The binder covers a patch of strands and loops on the AMP-activated protein kinase glycogen-binding domain-containing protein from a Thermoplasmatota archaeon. Aromatic rings lie there beside charged side chains and a small alanine-glycine loop. All structures and binding outcomes described here are computed, not measured.

Target: MGRKGYKMKEDTVVFILEDHLDADEVFVVGNFMGWESGEKDWRMELVDGHWELEVEKDRLSGGFDEFTFVVDGEWLDADKDAENVNYCAGHGYRYVIE

Starting antibody Fv: VH: QVQLVQSGAEVKKPGSSVKVSCKASGGSFYDALTSWVRQAPGQGLEWMGGIVLKYDVTNYAQKFQGRVTITADESTSTAYMELSSLRSEDTAVYYCARTDLTLFALAFWGQGTLVTVSS VL: DIQMTQSPSSLSASVGDRVTITCRASQSVYKFLNWYQQKPGKAPKLLIYAASKLQSGVPSRFSGSGSGTDFTLTISSLQPEDFATYYCQQDYGEYATFGQGTKVEIK

The predicted pose of the binder on its target:
Amino acid sequence: MGRKGYKMKEDTVVFILEDHLDADEVFVVGNFMGWESGEKDWRMELVDGHWELEVEKDRLSGGFDEFTFVVDGEWLDADKDAENVNYCAGHGYRYVIE
Amino acid sequence: QVQLVQSGAEVKKPGSSVKVSCKASGGSFYDALTSWVRQAPGQGLEWMGGIVLKYDVTNYAQKFQGRVTITADESTSTAYMELSSLRSEDTAVYYCARTDLTLFALAFWGQGTLVTVSS
Amino acid sequence: DIQMTQSPSSLSASVGDRVTITCRASQSVYKFLNWYQQKPGKAPKLLIYAASKLQSGVPSRFSGSGSGTDFTLTISSLQPEDFATYYCQQDYGEYATFGQGTKVEIK
Repeated sequence: MGRKGYKMKEDTVVFILEDHLDADEVFVVGNFMGWESGEKDWRMELVDGHWELEVEKDRLSGGFDEFTFVVDGEWLDADKDAENVNYCAGHGYRYVIE
Repeated sequence: QVQLVQSGAEVKKPGSSVKVSCKASGGSFYDALTSWVRQAPGQGLEWMGGIVLKYDVTNYAQKFQGRVTITADESTSTAYMELSSLRSEDTAVYYCARTDLTLFALAFWGQGTLVTVSS
Repeated sequence: DIQMTQSPSSLSASVGDRVTITCRASQSVYKFLNWYQQKPGKAPKLLIYAASKLQSGVPSRFSGSGSGTDFTLTISSLQPEDFATYYCQQDYGEYATFGQGTKVEIK
């Protein structure tokens, strides 16, 4: 099942952001890393017209996971039209990995 | 700087409705989450719901589902909370509050609107 | 809903005392925990966001700590203007919820 914000590989997960290409830095934040902004291991790289970060699946919680992107210090809402999003009271949409 | 100014105090009878307004100035009204929080006399804070115009999302605390309606008008930068089927237990100060776009918290608060429900 | 339980519900303290207020969530809210101060007749004021980050203009005697389910607000040396009611609030879940409040009174 296709989902936005990430792609699942055999042993890894690739986080993908296809816009904000003029940003200075983009990070992944999620429950699996305590929602801590600016963590060096979660910094994305700009590759061929999109932001990318590949991590091992054991970095995830192994259950229901949520994430989004932080672009130059601002937390992005997930794309509300994507199939894999939840809304939260204070922070907008988050992407879901199941 | 963000400022939130609410409509004046109201006295209502049981079974009626009340609609409280919250006019914002400063900051981005379209992108910001505006929440409604109430406080009964001598009691704590209770989150009722919130609205974000950018995403056409309105979310209500389960306790208030079916009785509360939150709306907003971008052209006047004004949010509204309407509470129907009022009871004496709904006597409270009603606050609007808004997040900062870089924070996860209600950084800006209106002055509060006292709604008194009495027979 | 995620339930937030504060402890104690009230306390008496003197100027200069170290005050500690705790907040427990019924499930993990990670670091999505805020603290507010409210004085009688006034709107709440944000003190701490993201569990430990101090809001602009808030004195450094206020600090927050914790993550997951257990959180603490600390006032290192209580001042006369700190006598107020303090609320924790989570905004991780689908619905935001407040703790019941902790009233800090003059001893």

H: and L: mark the binder's heavy and light chains, and target residues have no prefix. Numbering is sequential along each chain. Each variant is built on and compared with the template, the best design so far.

## L:Y95R

What does L:Y95R do in CDR-L3? Predicted affinity stays about level, and the template is kept. Tyrosine and arginine both only graze A89, which may explain why exchanging a ring for a charge matters so little.

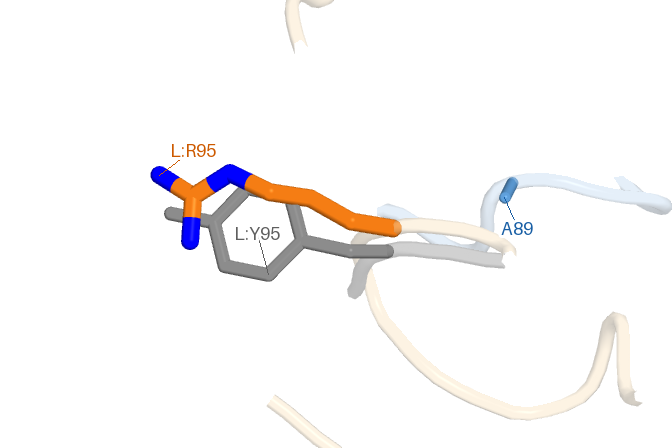
L:Y95R near A89, with the old side chain gray, the new one orange and the target blue. In every panel, a dashed line is a polar contact in that particular model; only those that persist from model to model count as bonds in the text.

## H:F104Y and L:F32Y

How do two added hydroxyls, H:F104Y and L:F32Y, fare? The calculation strongly disfavors them. Both phenylalanines, in CDR-H3 and CDR-L1 respectively, rest against W75 and H91, and L:F32 also meets W35. The variant cannot be placed reliably, so crowding by either hydroxyl is only a guess.

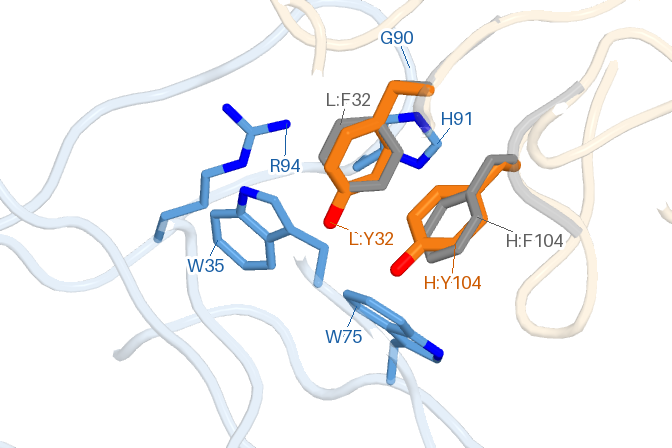
H:F104Y and L:F32Y laid onto the template's pose, with W35, W75 and H91.

## L:D91S and L:E94G

What follows from removing two CDR-L3 acids with L:D91S and L:E94G? The variant comes out behind in the prediction. L:D91 touches G90 and hydrogen-bonds to H91, while L:E94 only brushes Y87 and A89. Losing the histidine bond could be the cost, but the new binding geometry is uncertain.

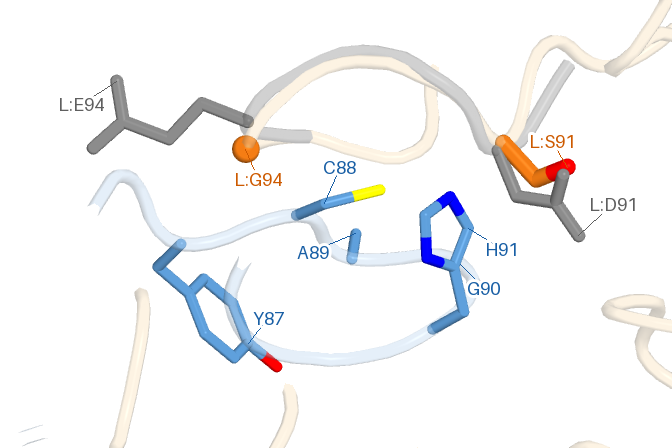
L:D91S and L:E94G beside the target stretch from Y87 to H91.

## H:N59L and L:Y92L

Do the leucines of H:N59L and L:Y92L suit this surface? Predicted affinity decreases sharply. H:N59 in CDR-H2 leans on Y87. L:Y92 in CDR-L3 lies against W35 and R94, hydrogen-bonds to E66 and makes a backbone hydrogen bond with R94. With no dependable pose for the pair, neither substitution can be blamed alone.

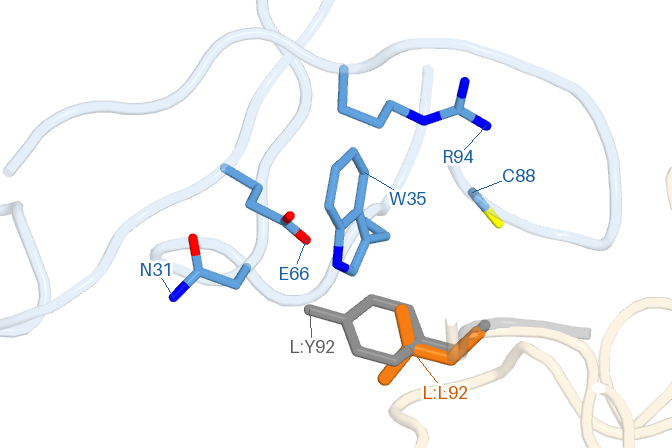
L:Y92L among W35, E66 and R94.

## H:Y55N

What happens when H:Y55N trades a CDR-H2 ring for an amide? The prediction is roughly a tie, so tyrosine stays. Asparagine gives up packing against D77 and K80 but keeps the hydrogen bond to D77 and the contact with Y93, which may suffice in this template.

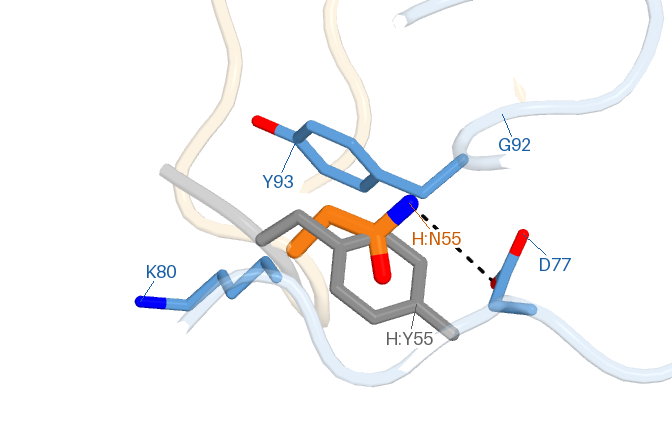
H:Y55N with D77, K80, G92 and Y93.

## H:F104K

How does CDR-H3 take a positive charge, H:F104K? The modelled interface improves, and this variant becomes the template. Phenylalanine touches W75 and H91, whereas lysine touches only H91. Its charge may suit this generally acidic target, but no salt bridge appears, and the contacts do not explain the gain.

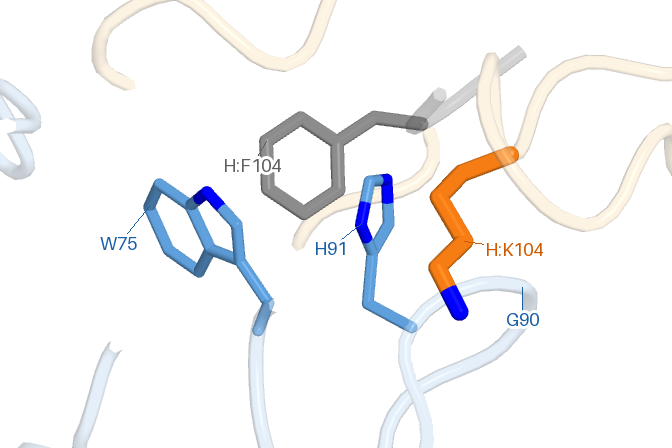
H:F104K with W75, G90 and H91.

## L:K31R and L:Y92E

Where do L:K31R and L:Y92E leave the design? It comes out far behind in the prediction. The template's L:K31, in CDR-L1, forms a salt bridge with E36. Arginine preserves that charge, while glutamate replaces the ring against W35 and R94 and might repel E66. No trustworthy pose is available to test that idea.

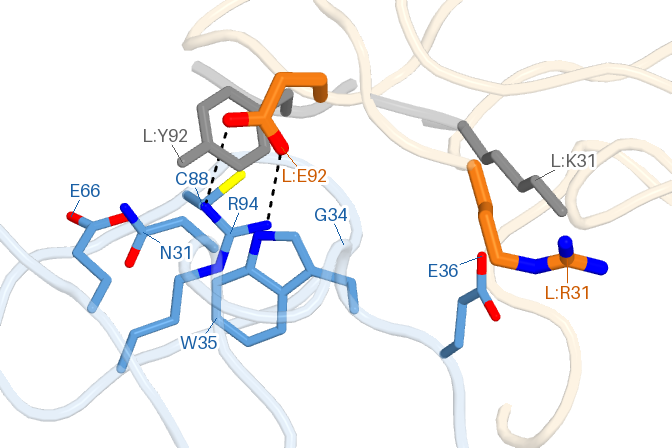
L:K31R and L:Y92E with W35, E36, E66 and R94.

## H:V57L and L:A96I

What comes of the larger hydrophobic side chains in H:V57L and L:A96I? Predicted affinity increases, and both enter the template. In CDR-L3, isoleucine packs against A89, which alanine scarcely reaches. In CDR-H2, leucine keeps valine's contact with Y87 but leaves Y93. Elsewhere, H:L33 gains G90 and H:Y55 gains G92. A snugger fit around the target loop is plausible, though the credit belongs to the pair.

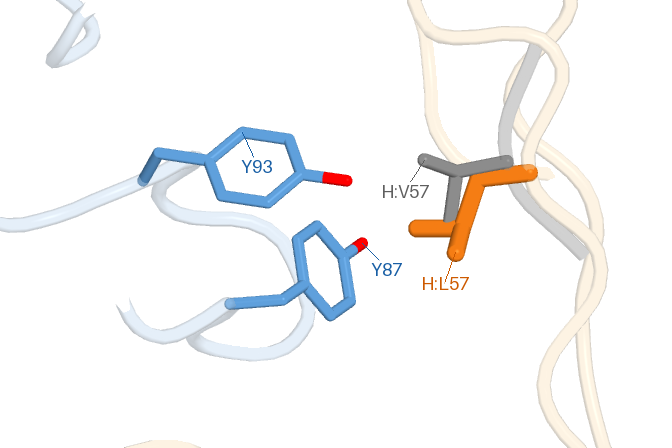
H:V57L beside Y87 and Y93.

## H:N59T and L:F32G

How does the pairing of H:N59T with L:F32G perform? The modelled interface deteriorates badly. Threonine skims Y87 just as asparagine does, but glycine loses the ring's contacts with W35 and H91. L:Y30 also leaves G34, and L:K31 loses its bridge to E36, suggesting that the ring helps seat CDR-L1.

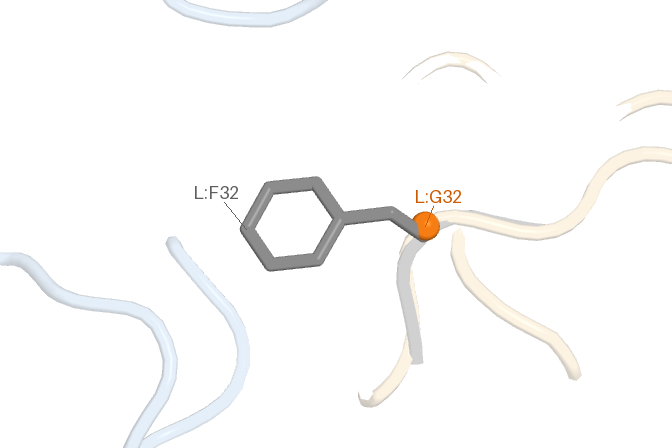
L:F32G, with the old binder laid onto the new pose.

## L:Y30E

Is there a place for the acid of L:Y30E in CDR-L1? The substitution is disfavored by the calculation. Tyrosine covers N31, G34 and W35, while glutamate keeps N31 and hydrogen-bonds to W35. Among other shifts, the E36 salt bridge passes from L:K31 to L:K53. The new bond apparently cannot replace the ring's broad packing.

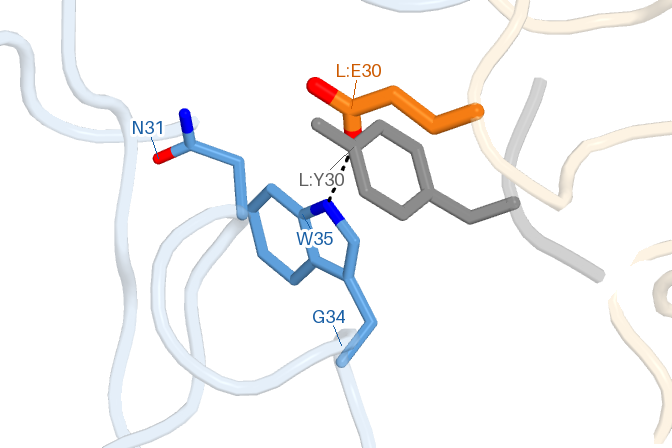
L:Y30E with N31, G34 and W35.

## H:Y55S

What is the effect of a small polar residue, H:Y55S? Predicted affinity decreases steeply. In this template, tyrosine lies against D77, K80, Y87, G92 and Y93. Serine retains only the hydrogen bond to D77, which seems insufficient without packing.

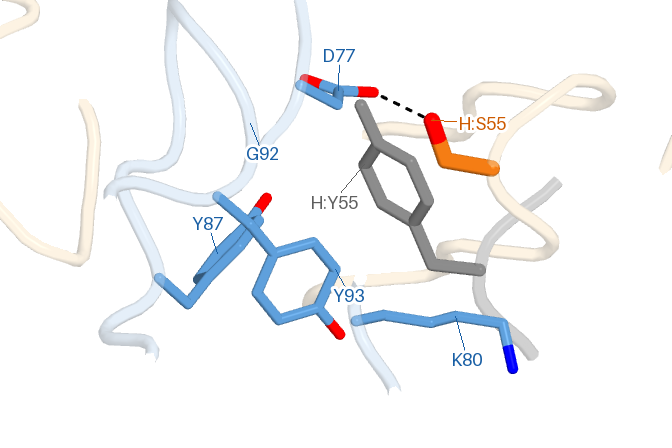
H:Y55S with D77, K80, Y87, G92 and Y93.

## H:Y55L

And what of a nonpolar residue there, H:Y55L? It comes out far behind in the prediction. Leucine still touches D77 and Y93, but the hydrogen bond and the other packing disappear, and H:L33 leaves A89 and G90. The position may need both bonding and packing, as asparagine provides in the earlier template.

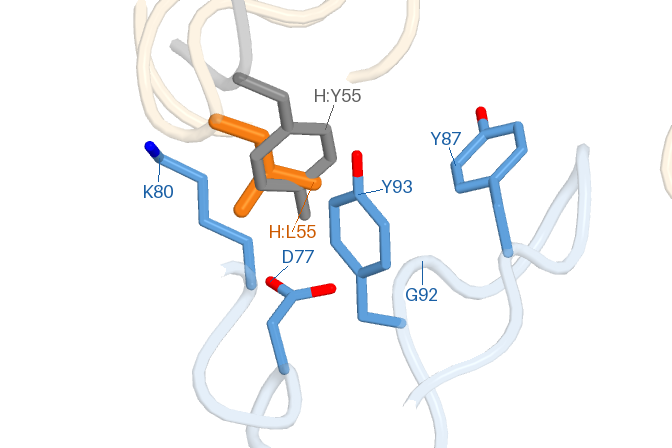
H:Y55L with D77, K80, Y87, G92 and Y93.

## L:Y92L and L:Y95K

What results when L:Y92L and L:Y95K replace two CDR-L3 tyrosines? The modelled interface deteriorates. Leucine loses the bonds to E66 and R94 and merely brushes W35, C88 and A89, although L:E94 gains Y87. Neither L:Y95 nor its replacement holds a steady contact, so losing L:Y92 is the likelier cause.

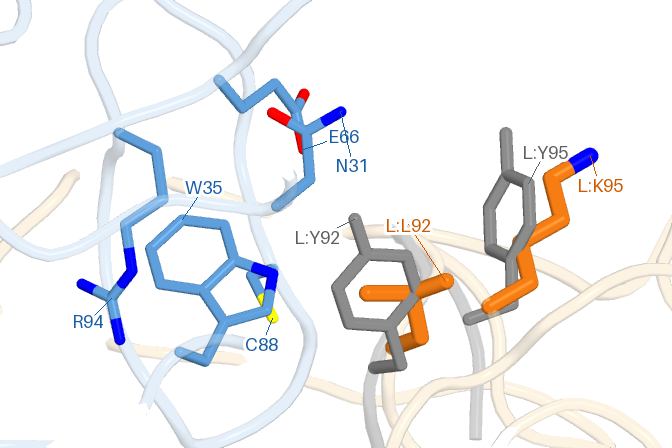
L:Y92L and L:Y95K with W35, E66, C88 and R94.

## L:Y30T and L:D91P

How do L:Y30T and L:D91P work together? The pair is heavily disfavored by the calculation. Threonine removes the ring over N31, G34 and W35, while proline removes the acid bonded to H91 and constrains the CDR-L3 backbone. Either could matter, since no reliable pose emerges.

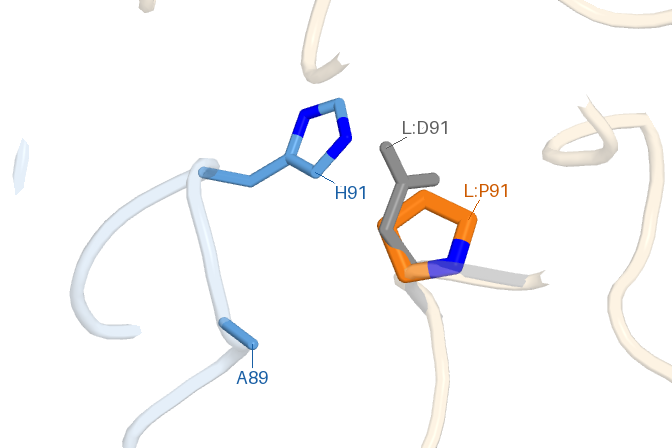
L:D91P laid onto the template's pose, beside A89 and H91.

## H:N59T and L:G93T

What do two threonines, H:N59T and L:G93T, bring? The variant comes out ahead in the prediction, and both are kept. H:T59 still only grazes Y87, and L:T93 in CDR-L3 preserves glycine's backbone hydrogen bond with A89. Nearby, L:E94 gains packing against Y87, while L:Y92 loses its bond to E66. Threonine might steady the loop, but the direct contacts do not explain the gain.

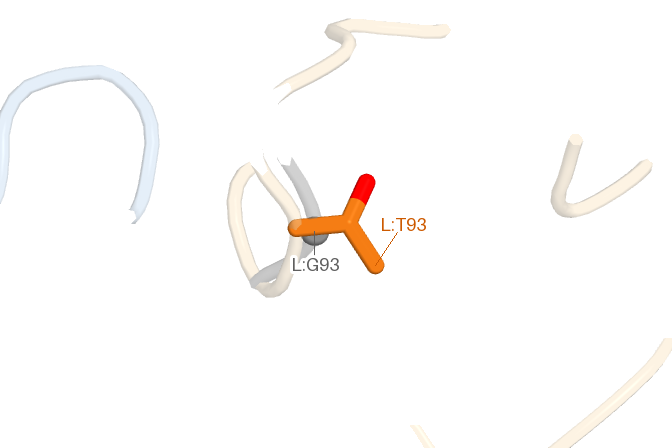
Close-up of L:G93T.

## What the target wants

The best design carries H:V57L, H:N59T, H:F104K, L:G93T and L:A96I. It comes out far ahead of the start in the prediction, with a confidently modelled interface.

Final design: VH: QVQLVQSGAEVKKPGSSVKVSCKASGGSFYDALTSWVRQAPGQGLEWMGGIVLKYDLTTYAQKFQGRVTITADESTSTAYMELSSLRSEDTAVYYCARTDLTLKALAFWGQGTLVTVSS VL: DIQMTQSPSSLSASVGDRVTITCRASQSVYKFLNWYQQKPGKAPKLLIYAASKLQSGVPSRFSGSGSGTDFTLTISSLQPEDFATYYCQQDYTEYITFGQGTKVEIK

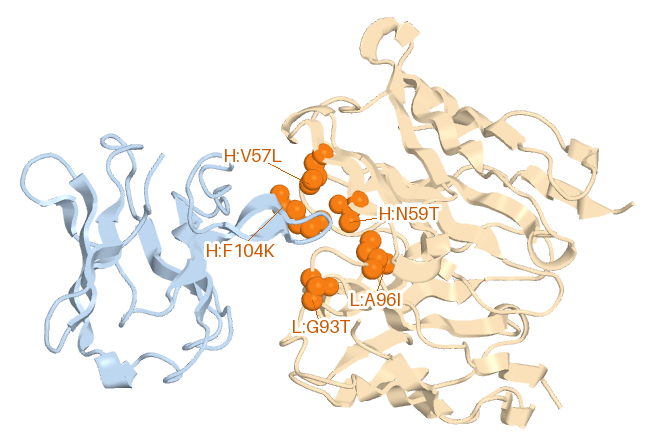
The final complex, with the target pale blue, the binder pale orange and side chains changed from the start as orange spheres.

The predictions favor aromatic rings around W35, supplied by L:Y30, L:F32 and L:Y92, with L:K31 pairing with E36 alongside. At H91 they favor keeping the hydrogen-bonding L:D91 and using lysine over phenylalanine at H:104. Position H:55 appears to need a side chain that both bonds to D77 and packs against Y93, and H:K54 adds a salt bridge to D77. Larger aliphatic residues at H:57 and L:96, facing Y87 and A89, are favored as a pair, as are threonines at H:59 and L:93, with the backbone bond to A89 intact.

The calculations argue against serine or leucine at H:55, glutamate at L:30, and tyrosines at H:104 and L:32 together. Every variant that replaces L:F32, L:D91 or L:Y92 also loses predicted affinity, although each carries a second substitution.